Scientist: The target is a DUF2314 domain-containing protein from Hymenobacter. Its site is a set of helical residues, a mixture of hydrophobic and charged side chains.

The target sequence is: MRYWILLLMLLAAGPAAHTQQPEMPVAATRLALQLTTAETLPAAPLKEARRTLNQARQRFNRGLPTGDKLFVTATLLDDAANRVPQLVQVHSWQDGRVAGRLVGTNLPEGNNREEFDEADVVDWMILHPDESEEGNYVGKFLDLEDRLGSLSAPR

The starting design, a 92-residue minibinder, is: MSILERVKEKASSLSEEDLLEYLKEVLKTIASINEKLGEKFAEFIEGDVSEGVEEIYNISEEGLKEFPEDAETNEFLEVAMVVVEAIKKKRQ

In silico complex, binder last:
């Protein structure tokens, strides 16, 4: 009798599988994947991204509208000391330092955080809840290359 | 290899429909980096590029003269001109 009561109490424990992470938009996940397959980043969009970067930082620091998210593409060192472009959701940008969360990683929440010098930032993207974007000059270039490859592929 | 070189290699193998679709995307890219040209291309970006390819070519050619120091914009303007030439060849 007592063992059955204990089993019922265990079965009544609700599903508490809670992985709390800010929802990651599909567009950000897609861009993170594109960056892993890019051989080199194109020079032309990087120049335009640098030209506009301070404006993006100022907009973030004044407060983005609800639901808008700022991402940056940053060249960060991996374990082999290679500079690798990675997409980061920005949480703070103060005193020349950017802190945020890596996109497209399956690392635990506490292990996907990065802090780096803003000099490592090479592109920016403000993503709206309706999936429209601002900036993302590298991604626009990569999309044109992907579209050309898709249109050229045998069917 | 640059996007311009890739487009020069592939354009002849694309259908007219695919070239028209790609042309619209090129114009959107130009508009994202050059506001003045974005205004000139706006009717094609918001609508149909099919009957406007000659005007798109002319705007692109003038854009090369108007923004001689903007190498980024100029590469995409040249892409647009190559795509228009390919479309015109399909229509012969």
């Amino acid at each position: 009798m007592r063992y059955w009561i204990l089993l019922l109490m265990l079965l009544a424990a609700g599903p508490a599988a809670h992985t709390q992470q800010p929802e990651m938009p599909v567009a950000a996940t897609r861009l993170a994947l594109q960056l892993t397959t890019a051989e080199t980043l194109p020079a032309a969009p990087l120049k335009e991204a640098r030209r506009t970067l301070n404006q993006a930082r100022q907009r973030f620091n004044r407060g983005l509208p609800t639901g808008d998210k700022l991402f940056v593409t940053a060249t960060l060192l991996d374990d082999a000391a290679n500079r690798v472009p990675q997409l980061v959701q920005v949480h703070s940008w103060q005193d020349g330092r950017v802190a945020g969360r890596l996109v497209g990683t399956n690392l635990p929440e506490g292990n996907n955080r990065e802090e780096f010098d803003e000099a490592d930032v090479v592109d920016w993207m403000i993503l709206h809840p309706d999936e429209s974007e601002e900036g993302n000059y590298v991604g626009k270039f990569l999309d044109l290359e992907d579209r050309l490859g898709s249109l050229s592929a045998p069917r | 290899m640059s996007i311009l070189e890739r487009v020069k290699e592939k354009a002849s193998s694309l259908s007219e429909e695919d070239l028209l679709e790609y042309l619209k995307e090129v114009l959107k890219t130009i508009a994202s980096i050059n506001e003045k040209l974005g205004e000139k291309f706006a009717e094609f970006i918001e609508g149909d590029v099919s009957e406007g390819v000659e005007e798109i070519y002319n705007i692109s050619e003038e854009g090369l003269k108007e923004f001689p120091e903007d190498a980024e914009t100029n590469e995409f303007l040249e892409v647009a001109m190559v795509v228009v030439e390919a479309i015109k060849k399909k229509r012969q």

How do the two meet?

Colleague: Binder helices 1 and 2 lie mainly along the target's stretch from Y137 to S152, while helix 5 reaches target A44, K47, F141 and L144. All the structures and binding outcomes here are computed predictions, and none has been measured. Each design is compared with the reference, the best so far, which at first is the starting design.

Scientist: Is E21D+S32F, both in helix 2, a gain or a loss for binding?

Colleague: A predicted loss. In the reference, binder E21 forms a salt bridge with target R147, and S32 rests against target K140. The edited binder cannot be placed reliably, so its contacts are unknown. Aspartate may be too short for the bridge, or phenylalanine too bulky beside the lysine, but the two effects cannot be separated.

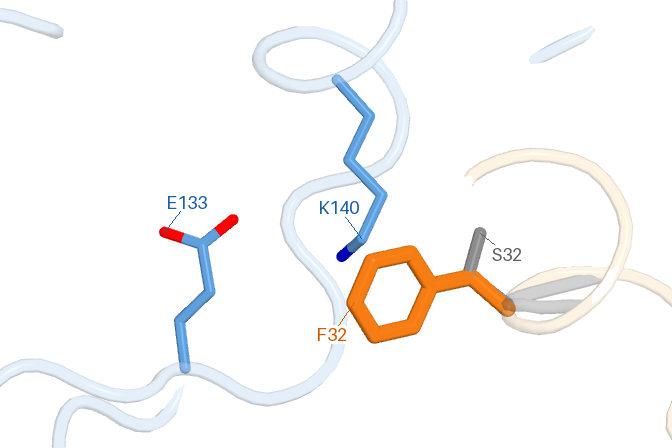
S32F near target E133 and K140, with the variant laid onto the reference pose, the old side chain gray, the new one orange and target residues blue. Throughout, dashed lines are the polar contacts of just the one model drawn; the text counts only contacts that most of the models share.

Scientist: Does E25K improve, impair or maintain binding?

Colleague: It is predicted to impair it. Binder E25, in helix 2, only grazes target L144 and R147, yet with lysine there no dependable arrangement of the complex emerges. A plausible reason is that the edit puts a positive charge near the positive R147.

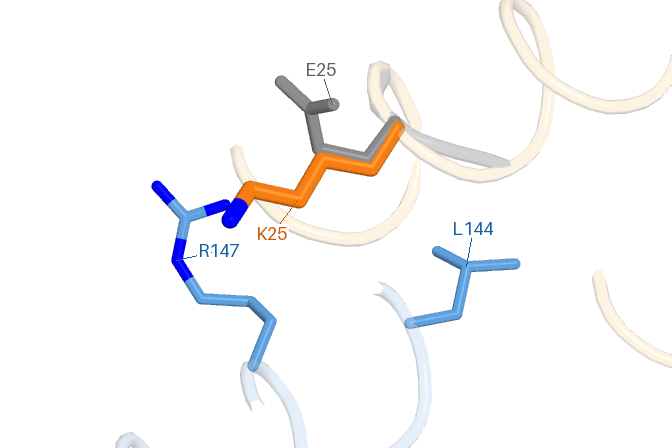
E25K near target L144 and R147, with the variant laid onto the reference pose.

Scientist: Is E72A tolerated without loss of affinity?

Colleague: Yes, and predicted affinity even improves greatly. Binder E72, in helix 5, lies against target A44 and K47, whereas alanine sits against target E48. Removing a long acidic side chain near that glutamate probably lets the helix settle more comfortably. Elsewhere, binder Y22 gains a hydrogen bond to the backbone of target L144, and I33 takes over from S32 in touching target K140. Binder D70 also ends up close to the like charge of E48. This design becomes the reference.

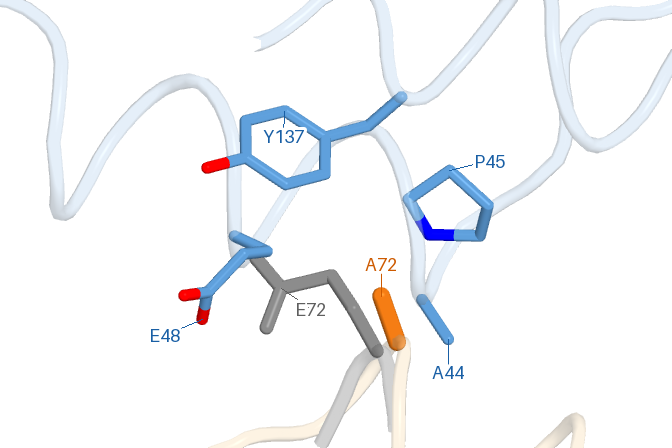
E72A among target A44, P45, E48 and Y137, with the old binder laid onto the new pose.

Scientist: Would you call D70H a gain or a loss?

Colleague: A gain, as modelled. This binder loop residue leaves target E48 and, as histidine, lies against target R51 and hydrogen bonds to it. The backbones of binder A71 and A72 now hydrogen bond to E48, and T29 reaches target K140. Relief of charge repulsion may matter as much as the histidine's own bond. D70H joins E72A in the reference.

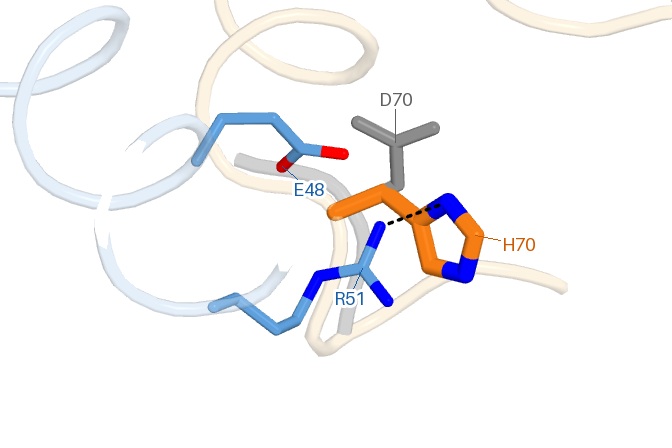
D70H beside target E48 and R51.

Scientist: What is your estimate for A72R: improved, impaired or maintained binding?

Colleague: Severely impaired, by prediction. Binder A72 touches target E48 and bonds to it through the backbone, while arginine lies against target P45 and F141 instead. Both backbone bonds to E48 disappear, as does the contact of binder A71 with target A44, and new contacts from binder K10 and I33 do not compensate. Since glutamate and arginine both fare much worse than alanine, size seems to matter here more than the sign of the charge.

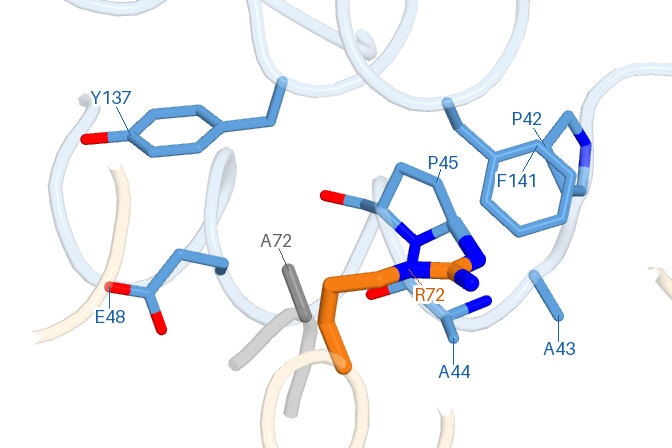
A72R with target A44, P45, E48, Y137 and F141 among its surroundings.

Scientist: Can the binder take Y22D without losing affinity?

Colleague: No, predicted affinity falls sharply. Binder Y22, in helix 2, spreads across target L144, R147, L148 and L151, and hydrogen bonds to the L144 backbone. The aspartate version yields no trustworthy pose. A short, charged side chain presumably cannot cover those leucines and is costly to bury among them.

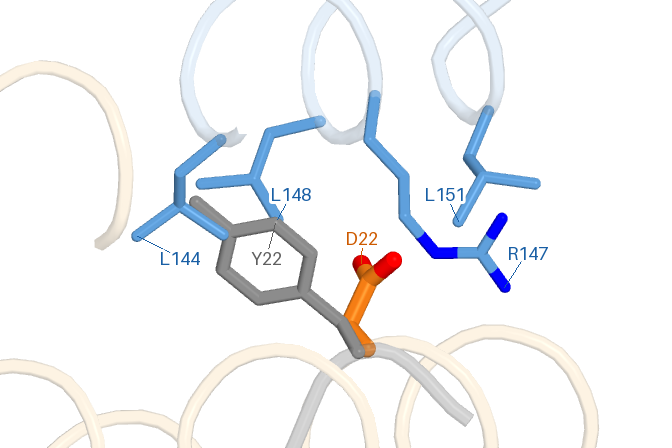
Y22D with target L144, R147, L148 and L151.

Scientist: Is R6K, in helix 1, a gain or a loss?

Colleague: Seemingly neither, as the prediction is a wash. Lysine, like arginine, lies against target E145 and forms a salt bridge with it, so either long, positive side chain appears to serve. The reference keeps R6.

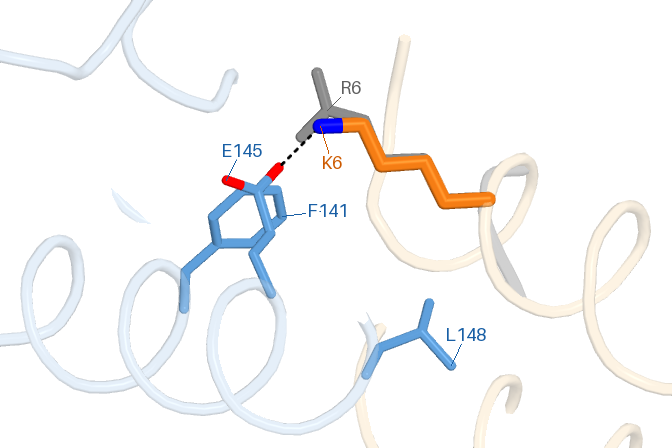
R6K near target F141, E145 and L148.

Scientist: Should S32E improve, impair or maintain binding?

Colleague: It is expected to maintain it. Binder S32 hardly reaches target K140 in the reference. Glutamate makes fuller contact and a salt bridge with that lysine, but also approaches the negative target E133. The attraction and repulsion may cancel, and exposed salt bridges often add little anyway. S32 stays.

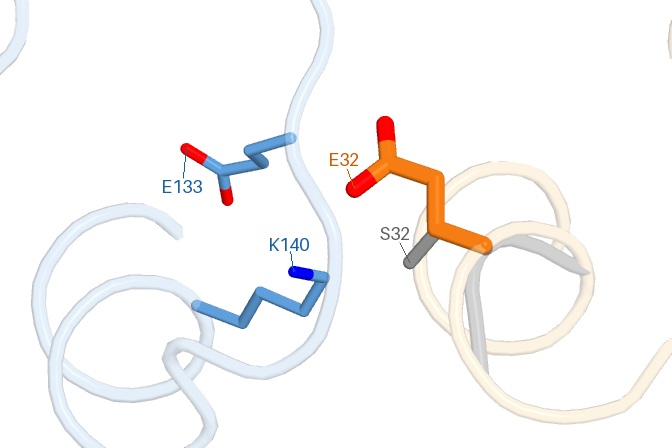
S32E alongside target E133 and K140.

Scientist: Is A71L tolerated with affinity intact?

Colleague: No, computed affinity drops. At this helix 5 position, both alanine and leucine touch target A44 and K47 and keep the backbone hydrogen bond to E48. The contacts do not explain the loss, though the larger side chain may be harder to accommodate.

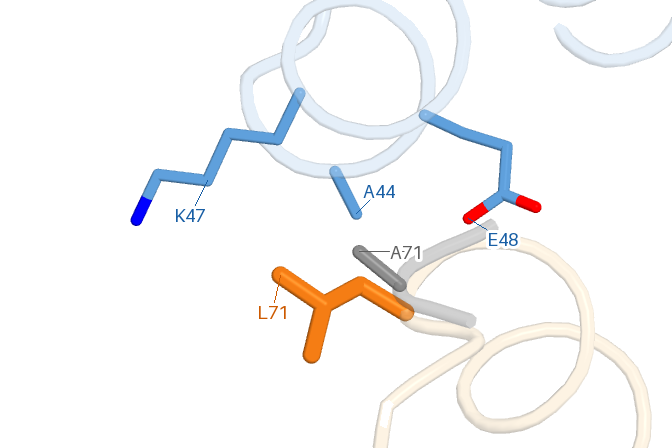
A71L next to target A44, K47 and E48.

Scientist: Does T29D come out as a gain or a loss?

Colleague: A loss, in the predictions. Binder T29, in helix 2, rests on target K140 and L144, while aspartate only brushes them. Binder F76 picks up a contact with K140, but A72 loses its backbone bond to target E48. Aspartate forms no salt bridge despite the nearby lysine, and threonine's methyl group probably suits the leucine and the lysine's hydrocarbon stem better.

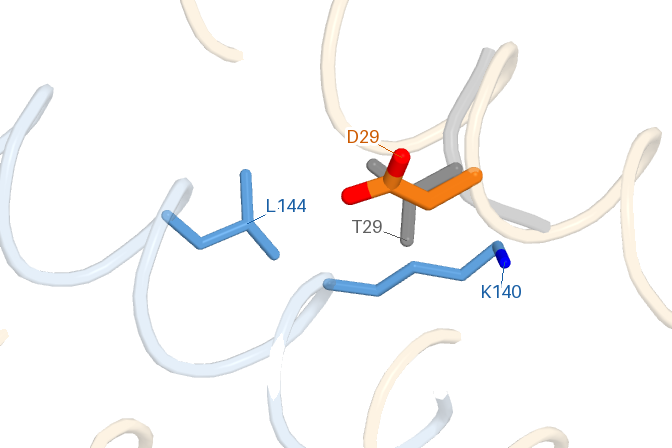
T29D beside target K140 and L144.

Scientist: Is Y22F likely to improve, impair or maintain binding?

Colleague: It likely maintains it, going by the model. Phenylalanine gives up the hydrogen bond to the backbone of target L144 but still covers L144, R147, L148 and L151. Taken with Y22D, this suggests that the ring does the work and the hydroxyl is dispensable. The reference retains Y22.

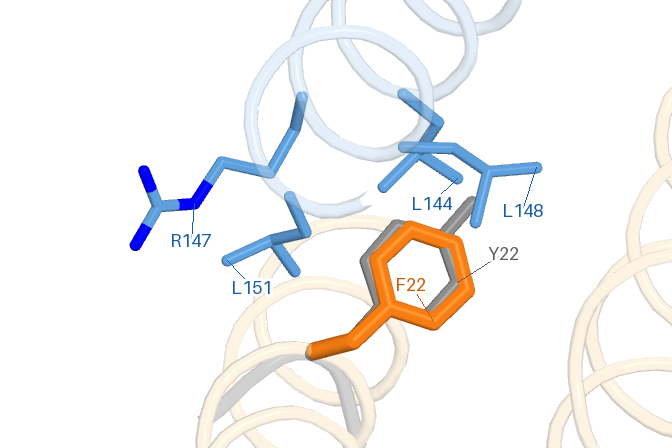
Y22F with target L144, R147, L148 and L151.

Scientist: Does affinity hold up with F76R?

Colleague: No, the predicted loss is large. Binder F76, in helix 5, sits against target F141 and L144, and arginine touches the same pair, so the contacts alone do not account for it. The likely cost is chemical: a charged group replaces an aromatic ring on a hydrophobic surface, with no salt bridge to repay its removal from water.

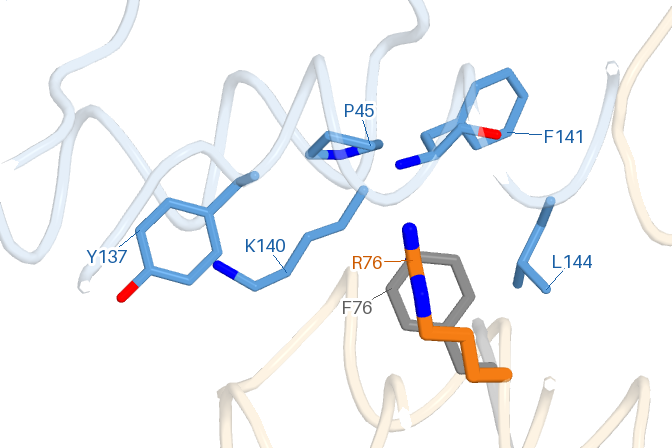
F76R among target P45, Y137, K140, F141 and L144.

Scientist: And V7F, a gain or a loss?

Colleague: Neither, by prediction. Binder V7, in helix 1, scarcely meets target L148 in the reference, and phenylalanine makes proper contact with it. That brings no evident benefit, perhaps because binder Y22 already covers part of this leucine. V7 remains.

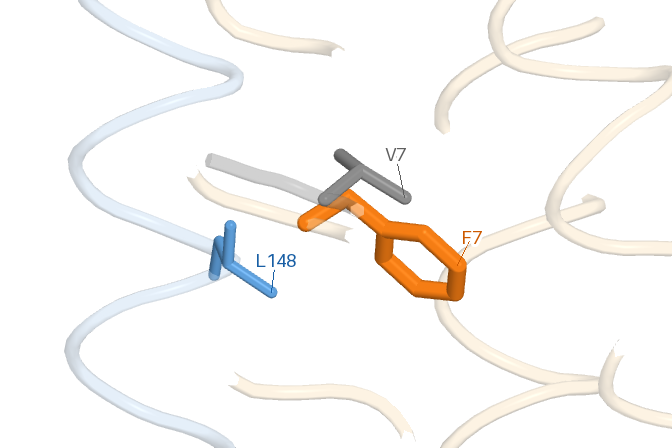
V7F next to target L148.

Scientist: Would I3L+H70S improve, impair or maintain binding?

Colleague: It is predicted to improve it. In helix 1, binder I3 touches target F141 and E145, and leucine adds L144. In the loop, serine trades the histidine's contact and bond with target R51 for a hydrogen bond to E48. Binder E69 now lies against R51, while A72 and E75 both reach F141. Fuller hydrophobic coverage and a small polar partner for E48 could each help, but neither edit can be credited alone. Both enter the reference.

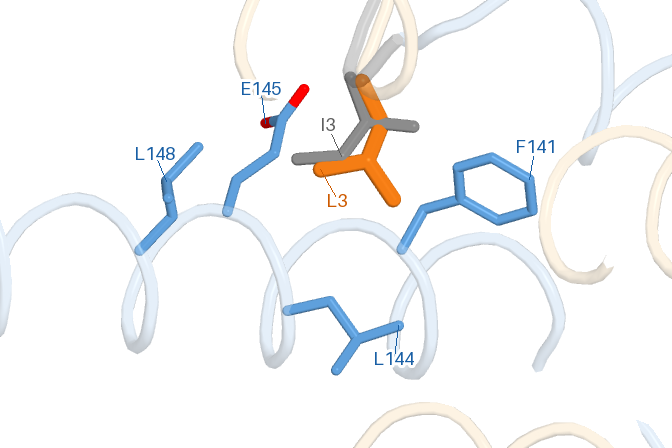
I3L with target F141, L144, E145 and L148.

Scientist: Is L14N+Y22V tolerated without loss of affinity?

Colleague: No, modelled affinity declines. Binder L14, in a loop, touches target L151, and asparagine keeps that contact while adding a hydrogen bond to the backbone of target S152. Valine, however, retains only L151 of the tyrosine's partners and loses its hydrogen bond. Binder L3, T29 and A72 also lose contact with target E145, L144 and F141 respectively, though V7 gains L148. Losing the ring is the likelier cause, given Y22D and Y22F, but the paired edits leave that unproven.

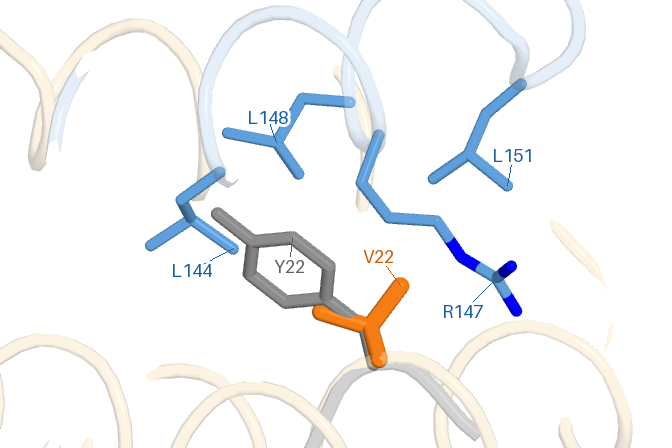
Y22V with target L144, R147, L148 and L151.

Scientist: Which design is best overall?

Colleague: The one that differs from the start by I3L+D70S+E72A. Its predicted binding is far better than the starting design's, and its interface is modelled with confidence.

Its sequence is: MSLLERVKEKASSLSEEDLLEYLKEVLKTIASINEKLGEKFAEFIEGDVSEGVEEIYNISEEGLKEFPESAATNEFLEVAMVVVEAIKKKRQ

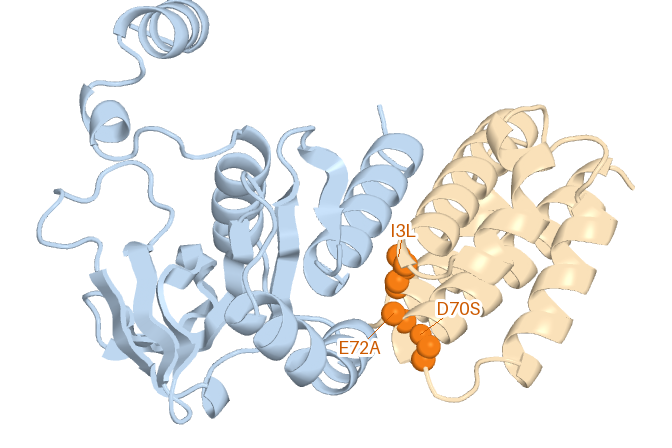
The whole final complex, with the target pale blue, the binder pale orange and the side chains changed by I3L+D70S+E72A as orange spheres.

Scientist: What does this target want from a binder?

Colleague: The predictions favor hydrophobic cover for target F141, L144, L148 and L151. On the binder, that means an aromatic ring at 22, either tyrosine or phenylalanine, with phenylalanine at 76, an aliphatic residue such as leucine at 3, and threonine rather than aspartate at 29. Near target E48, they favor alanines at binder 71 and 72, whose backbones can bond to it, and a neutral polar residue at 70. Around the edge, they support arginine or lysine at binder 6 facing target E145 and, less certainly, glutamate at 21 facing R147.

They argue against charge on the hydrophobic surface, long side chains at binder 71 and 72, aspartate at 70 and lysine at 25. An extra salt bridge at 32 or a larger ring at 7 adds contact without improving predicted binding.